# Fitting a minibinder to an amino acid transporter

The surface this binder covers combines strands, short loops and a helical edge, with hydrophobic side chains lying among acidic ones. It belongs to an amino acid transporter from Actinomycetota, and the sequence may represent just one domain.

Target: MRWTDVRSVLDALSARGVTFWVAGGWGVAALVGRQTREHRDLDLLVDATDLDTCLAVLGGSGYVTETDALPIRLELAADPGRRVDVHPLVFDAAGNGVLAAHDGSSSDYPAAAFTLGHIRDRDVPCLTAAHQRLVHEGYPHREQDRHDLAQLSRIAP

The 79-residue minibinder meets this surface with its second and third helices.

Starting binder: PSEKEIEKISEEYFKKINEVLKLLKENKKDPEKAAKYRVELLLLAAEFFLTMEKYGKESEARKKTREFYKTYYKIKKSN

Modelled complex:
Amino acid sequence: MRWTDVRSVLDALSARGVTFWVAGGWGVAALVGRQTREHRDLDLLVDATDLDTCLAVLGGSGYVTETDALPIRLELAADPGRRVDVHPLVFDAAGNGVLAAHDGSSSDYPAAAFTLGHIRDRDVPCLTAAHQRLVHEGYPHREQDRHDLAQLSRIAP
Amino acid sequence: PSEKEIEKISEEYFKKINEVLKLLKENKKDPEKAAKYRVELLLLAAEFFLTMEKYGKESEARKKTREFYKTYYKIKKSN
């Protein structure tokens, strides 16, 4: 997925006032400030209260649902090179975003887990480096995971 | 479990979901309670989906879950 395709999605979501954060590999790129590898997809955390608007924006941009696992996630594609994964967050009374996981657990995203990165001239809402490292702890690492962790080690202690 | 047992489990999940939706509607002006009930709805819906997936009923679970999100979205727009 090219940065120009990612930017087009983020711009469309922002224009409709959708609250989102970029997670996954593009989220790491936002912390670094540039693209450092090829990315297959765009991972979004979306405030669940904006989910219908988010899906309407993606649909208007040619994305269709390929995998429906709500409330856990949706996987959408416009073509083989343009893929978006949407993860709805429900915010609790303390302001934590709660995500339901496919293993039957839930994950909390406290307000401190969110930050603002950038890619080129665009600000990108994303996860902190600390939270990115935390979410990598729960599974075996592939080459792209090792690459992203190496990038994270260069920008934060 | 039998088809009849699976249907009863599904009905029990949606009875709980509808009770929490009622509580959300009644408390929509209380941000703390509304947030609590929204999280309860998320976790109930996720538990329902995973339970039905385990029983090989993913297609039916997706259909019911989509109907729930259409209803939930309408209530939220009213708030």

All structures and binding outcomes here are computed, and none has been checked by experiment. Each mutant is built from the best design so far, the incumbent, and compared with it. Residues belong to the binder unless marked as the target's.

## The start of helix 3

What does Arg62Ser do?

Prediction: Binding weakens sharply, and the starting design stays. Arg62 lies against target Asp68 and hydrogen-bonds to its backbone. With serine there, the binder cannot be placed reliably, so the new contacts are unknown.

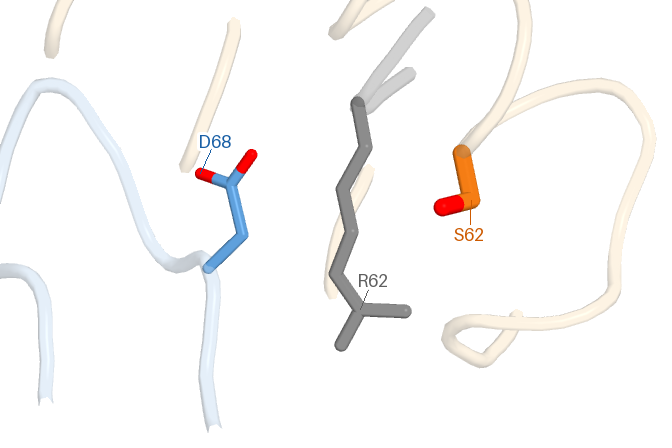
Arg62Ser is overlaid on the earlier design's pose, with the old side chain gray, the new one orange and target Asp68 blue. In every panel, a dashed line is a polar contact in that particular model; the discussion ignores those that don't recur across predictions.

What about Ser59Lys/Arg62Ser?

Prediction: This pair strengthens binding and becomes the incumbent. Ser62 touches target Asp68 without arginine's hydrogen bond, while Glu53 settles against target His102 and Tyr73 against target Thr49. Only Lys59 separates this mutant from the previous one, so it makes the difference alongside Ser62. The contacts do not explain why, since neither residue at position 59 steadily touches the target.

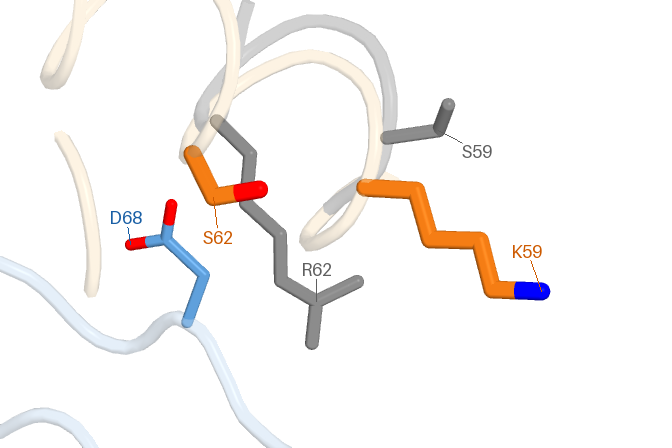
Ser59Lys/Arg62Ser is shown with target Asp68.

## The face of helix 2

How does Val39Arg/Leu50Lys fare?

Prediction: Binding is much weaker, and the mutant is dropped. In the incumbent, Val39 rests on target Asp92 and Val98, and Leu50 on target Ile72 and His102. The mutant has no dependable bound structure. Long, charged side chains may suit these partly hydrophobic sites poorly, though neither swap is tested alone.

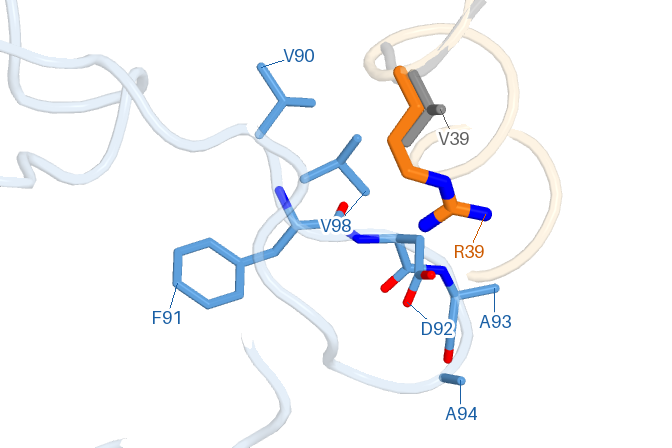
Val39Arg is overlaid on the earlier pose near target Val90, Asp92 and Val98.

And Arg38Gln/Leu50Asn?

Prediction: These swaps greatly weaken binding. Position 38 only skims the target either way. Asn50 hydrogen-bonds to the backbone of target Ala101 and His102 but gives up leucine's contact with target Ile72, and Glu53 no longer lies against target His102. The polar bonds may not repay the lost packing.

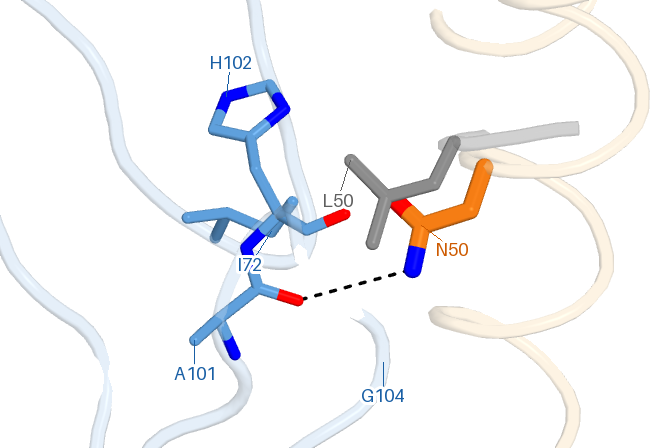
Leu50Asn is shown with target Ile72, Ala101, His102 and Gly104.

## Across both helices

What follows from Leu42Val/Tyr69Leu?

Prediction: Binding weakens. On helix 2, Val42 keeps target Pro71 and Val90 but falls short of target Val98 and Ala100. On helix 3, Leu69 keeps target Leu70 and Pro71 but loses target Leu51. Both smaller side chains cover less hydrophobic surface, so either could be responsible.

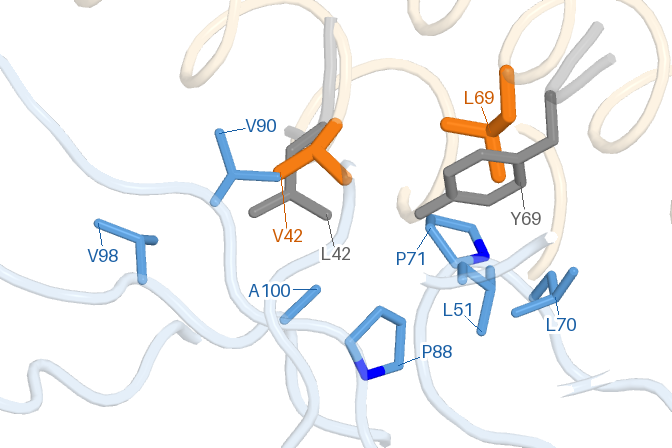
Leu42Val/Tyr69Leu appears among target Leu51, Pro71, Val90, Val98 and Ala100.

Does Lys76His/Lys77Ile change anything?

Prediction: Binding is about the same, so the incumbent stays. At the end of helix 3, His76 rests on target Thr49 as lysine did, and Ile77 loses only a glancing contact with that residue.

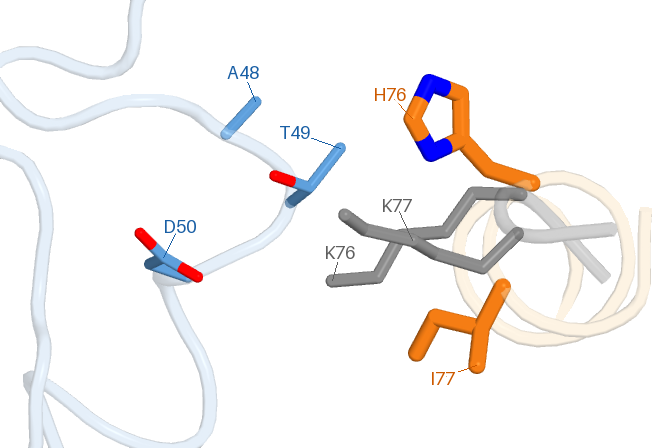
Lys76His/Lys77Ile is shown with target Ala48, Thr49 and Asp50.

Where does Ala45Ile/Ser62Asn land?

Prediction: It weakens binding severely. The incumbent sets Ala45 against target Pro71 and Ser62 against target Asp68, whereas the mutant's placement is too uncertain to read. Branched isoleucine could crowd the proline, but asparagine may also contribute.

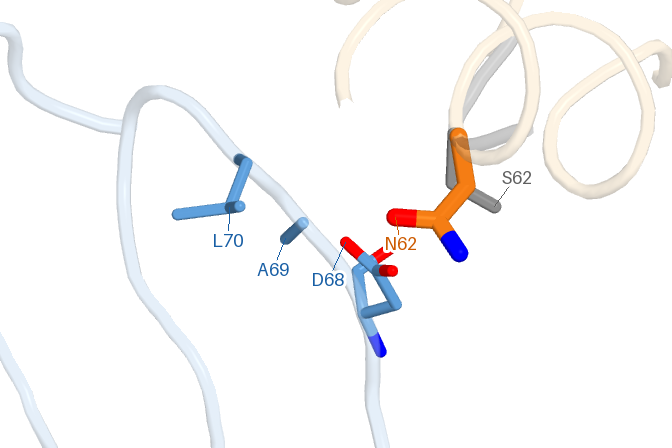
Ser62Asn is overlaid on the earlier pose beside target Asp68, Ala69 and Leu70.

What happens with Arg38Gly/Tyr73Ala?

Prediction: Binding strengthens greatly, and both swaps carry forward. Position 38 grazes target Val90 before and after. Tyr73 touched target Ala48, Thr49 and Leu51 and hydrogen-bonded to the backbone of that alanine; Ala73 keeps only the threonine contact.

Elsewhere, Ser62 gains hydrogen bonds to target Asp68 and the backbone of target Ala69, and Phe49 reaches target Ile72, while Val39, Leu50 and Glu53 shed some packing. Removing bulk may let the helices settle differently, though the credit cannot be divided between the swaps.

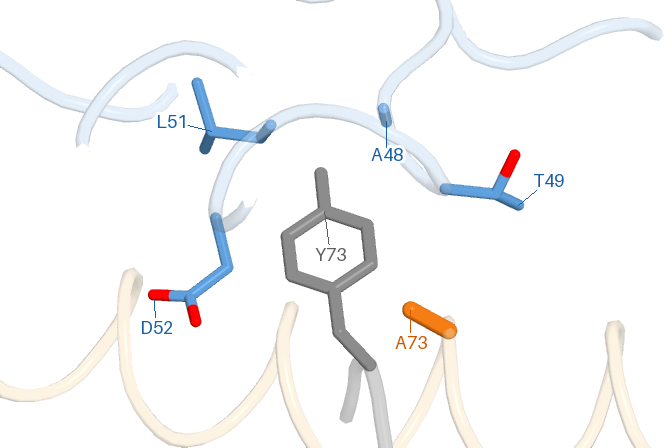
Tyr73Ala is shown with target Ala48, Thr49, Leu51 and Asp52.

How does Ala46Leu compare?

Prediction: Leucine strengthens binding and joins the incumbent. Ala46, midway along helix 2, only brushed target Pro71 and Ala100. Leu46 sits against both and reaches target Ile72 and Gly104, although Leu42 loses target Pro71. The larger side chain probably fills a mostly hydrophobic space that alanine left open.

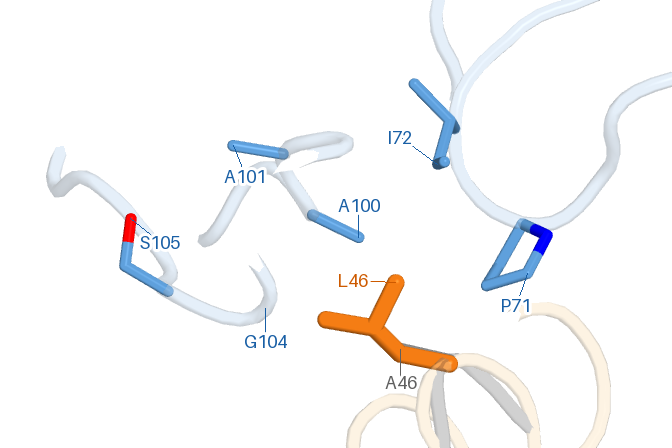
Ala46Leu appears among target Pro71, Ile72, Ala100 and Gly104.

What is the effect of Lys77Gln?

Prediction: Binding hardly changes, and lysine stays. In this incumbent, Lys77 lies against target Thr49, hydrogen-bonds to its backbone and forms a salt bridge with target Asp50. Glutamine keeps just the hydrogen bond, suggesting that the bridge adds little.

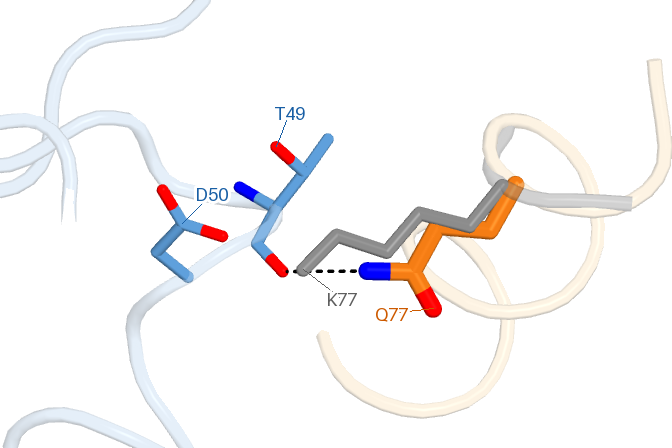
Lys77Gln is shown with target Thr49 and Asp50.

## The target's strands and the loop at its Pro71

What comes of Val39Ile/Leu42Phe?

Prediction: The pair weakens binding. Ile39 adds target Val98 to valine's contact with target Asp92. Phe42 keeps leucine's partners and adds target Pro71 and Leu99. However, Glu53, Tyr69 and Tyr72 lose packing against target His102, Ala48 and Val90, respectively. Extra bulk here may disturb the fit elsewhere.

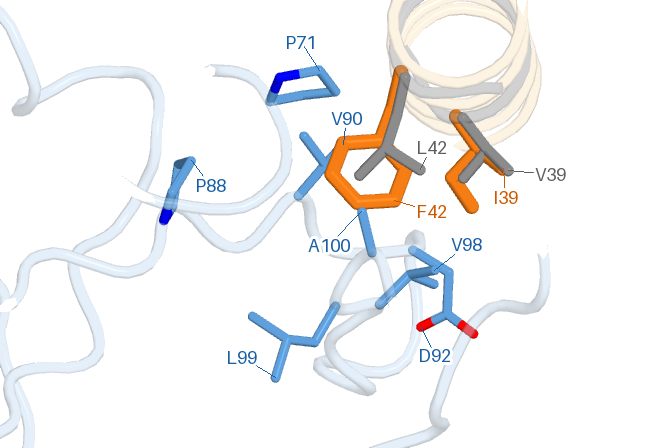
Val39Ile/Leu42Phe appears among target Pro71, Val90, Asp92, Val98 and Leu99.

How does the interface take Thr65Lys/Lys77Asn?

Prediction: Binding becomes far weaker. Lys65 forms a salt bridge with target Asp68 and a hydrogen bond to the backbone of target Leu70, but loses threonine's contact with target Pro71. Asn77 has no steady partner, and Ser62 loses its bond to target Ala69. Since position 77 tolerates other swaps, Lys65 is the likelier cause, though it is not isolated.

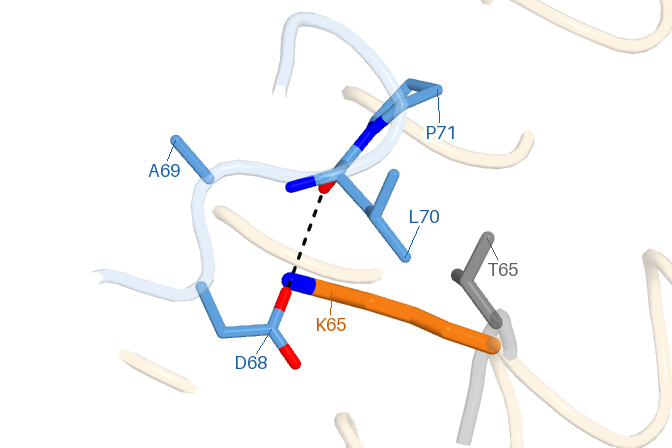
Thr65Lys is shown with target Asp68, Ala69, Leu70 and Pro71.

What does Ala35Leu/Ser62Ile bring?

Prediction: It weakens binding substantially. Ser62 hydrogen-bonds to target Asp68 and the backbone of target Ala69 and Leu70. Isoleucine has no hydroxyl and merely touches the aspartate, while Arg66 loses its salt bridge to target Asp52. Leu35 keeps target Asp92 but loses target Ala93. The missing polar bonds are a plausible cause, but either swap could matter.

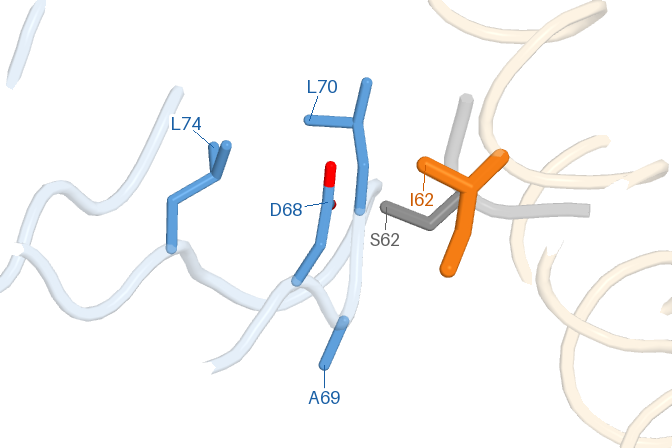
Ser62Ile is shown with target Asp68, Ala69, Leu70 and Leu74.

Does Phe49Tyr/Ala73Gly shift the balance?

Prediction: Binding stays roughly level, and neither swap is kept. Tyr49 covers target Ala69 and Ile72 as phenylalanine did, so either ring seems to serve. Gly73 retains only a faint contact with target Thr49.

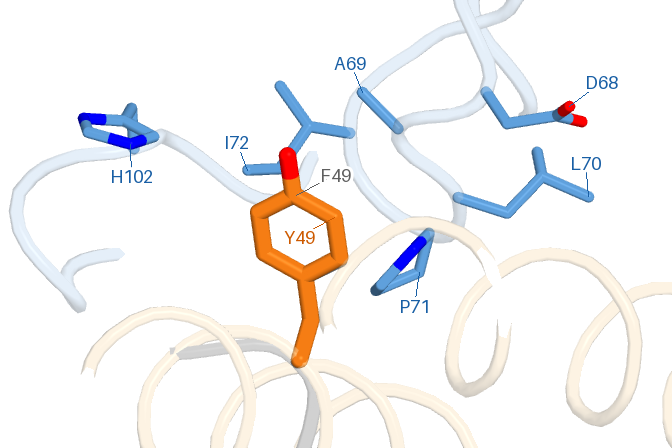
Phe49Tyr appears near target Ala69, Pro71, Ile72 and His102.

What about Leu46Lys?

Prediction: Lysine weakens binding, so leucine remains. Lys46 still touches target Ala100 and Gly104 and adds hydrogen bonds to the backbone of target Gly104 and Ser105, but leaves target Pro71 and Ile72. Leucine outranks both alanine and lysine here, which suggests that covering this hydrophobic patch matters more than the new bonds.

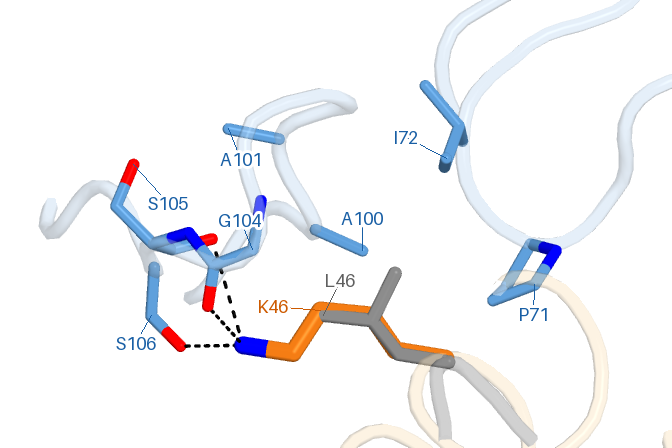
Leu46Lys is shown with target Pro71, Ile72, Ala100, Gly104 and Ser105.

## The rim of the interface

How does Glu32Phe/Lys70Tyr fare?

Prediction: Binding is essentially unchanged, and the incumbent holds. Phe32 leans on target Ala93, which glutamate only grazed. Tyr70 stays against target Asp52 without lysine's salt bridge. Both effects may be small, or they may cancel.

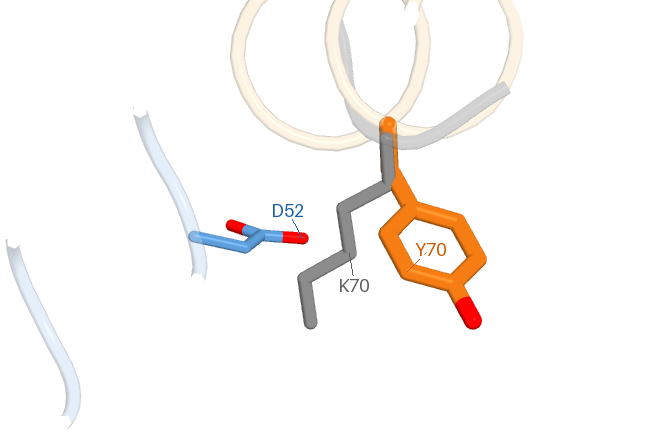
Lys70Tyr is shown beside target Asp52.

And what of Lys70Arg/Lys77Arg?

Prediction: The arginines leave binding much as it was and are not kept. Arg70 preserves the salt bridge to target Asp52, while Arg77 preserves the bridge to target Asp50 and the backbone bond to target Thr49, as befits swaps that conserve charge.

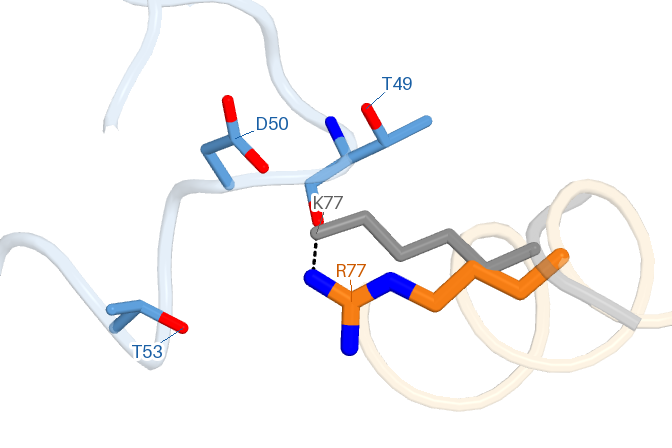
Lys77Arg is shown with target Thr49, Asp50 and Thr53.

## The whole interface

The best design carries Arg38Gly/Ala46Leu/Ser59Lys/Arg62Ser/Tyr73Ala, a combination predicted to strengthen binding greatly over the start, with a confidently modelled interface.

Final binder: PSEKEIEKISEEYFKKINEVLKLLKENKKDPEKAAKYGVELLLLALEFFLTMEKYGKEKEASKKTREFYKTYAKIKKSN

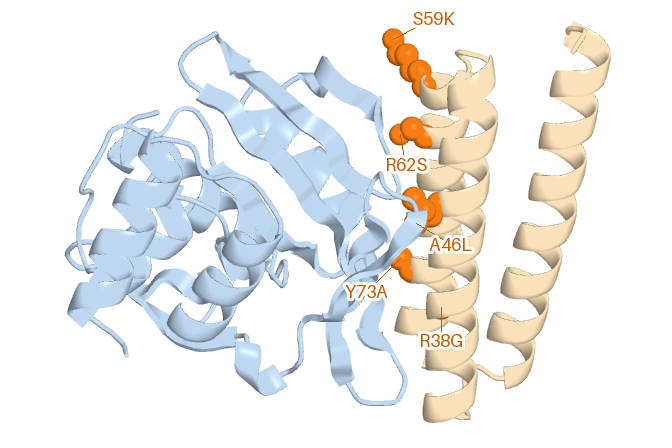
The final complex shows the target in pale blue, the binder in pale orange and the side chains that differ from the start as orange spheres.

On helix 2, the predictions favor a hydrophobic face with carefully sized side chains. Leu42 covers target Val90, Val98 and Ala100, Leu46 fits beside target Pro71 and Ile72, and an aromatic ring at 49 lies over target Ala69. Alanine at 35 and 45, valine at 39 and leucine at 50 complete the face.

On helix 3, they favor serine at 62, bonding to target Asp68 and the neighboring backbone, provided Lys59 accompanies it. Thr65 and Tyr69 cover target Pro71. A small residue at 73 is favored together with glycine at 38, while positions 32, 70, 76 and 77 appear more permissive.

The predictions argue against lysine at 46 and, on the less certain evidence of paired swaps, against polar residues at 50, resizing Leu42, or adding bulk at 35, 39, 45, 62 or 65. On this surface, a new hydrogen bond or salt bridge is not expected to help when it displaces hydrophobic packing at the center.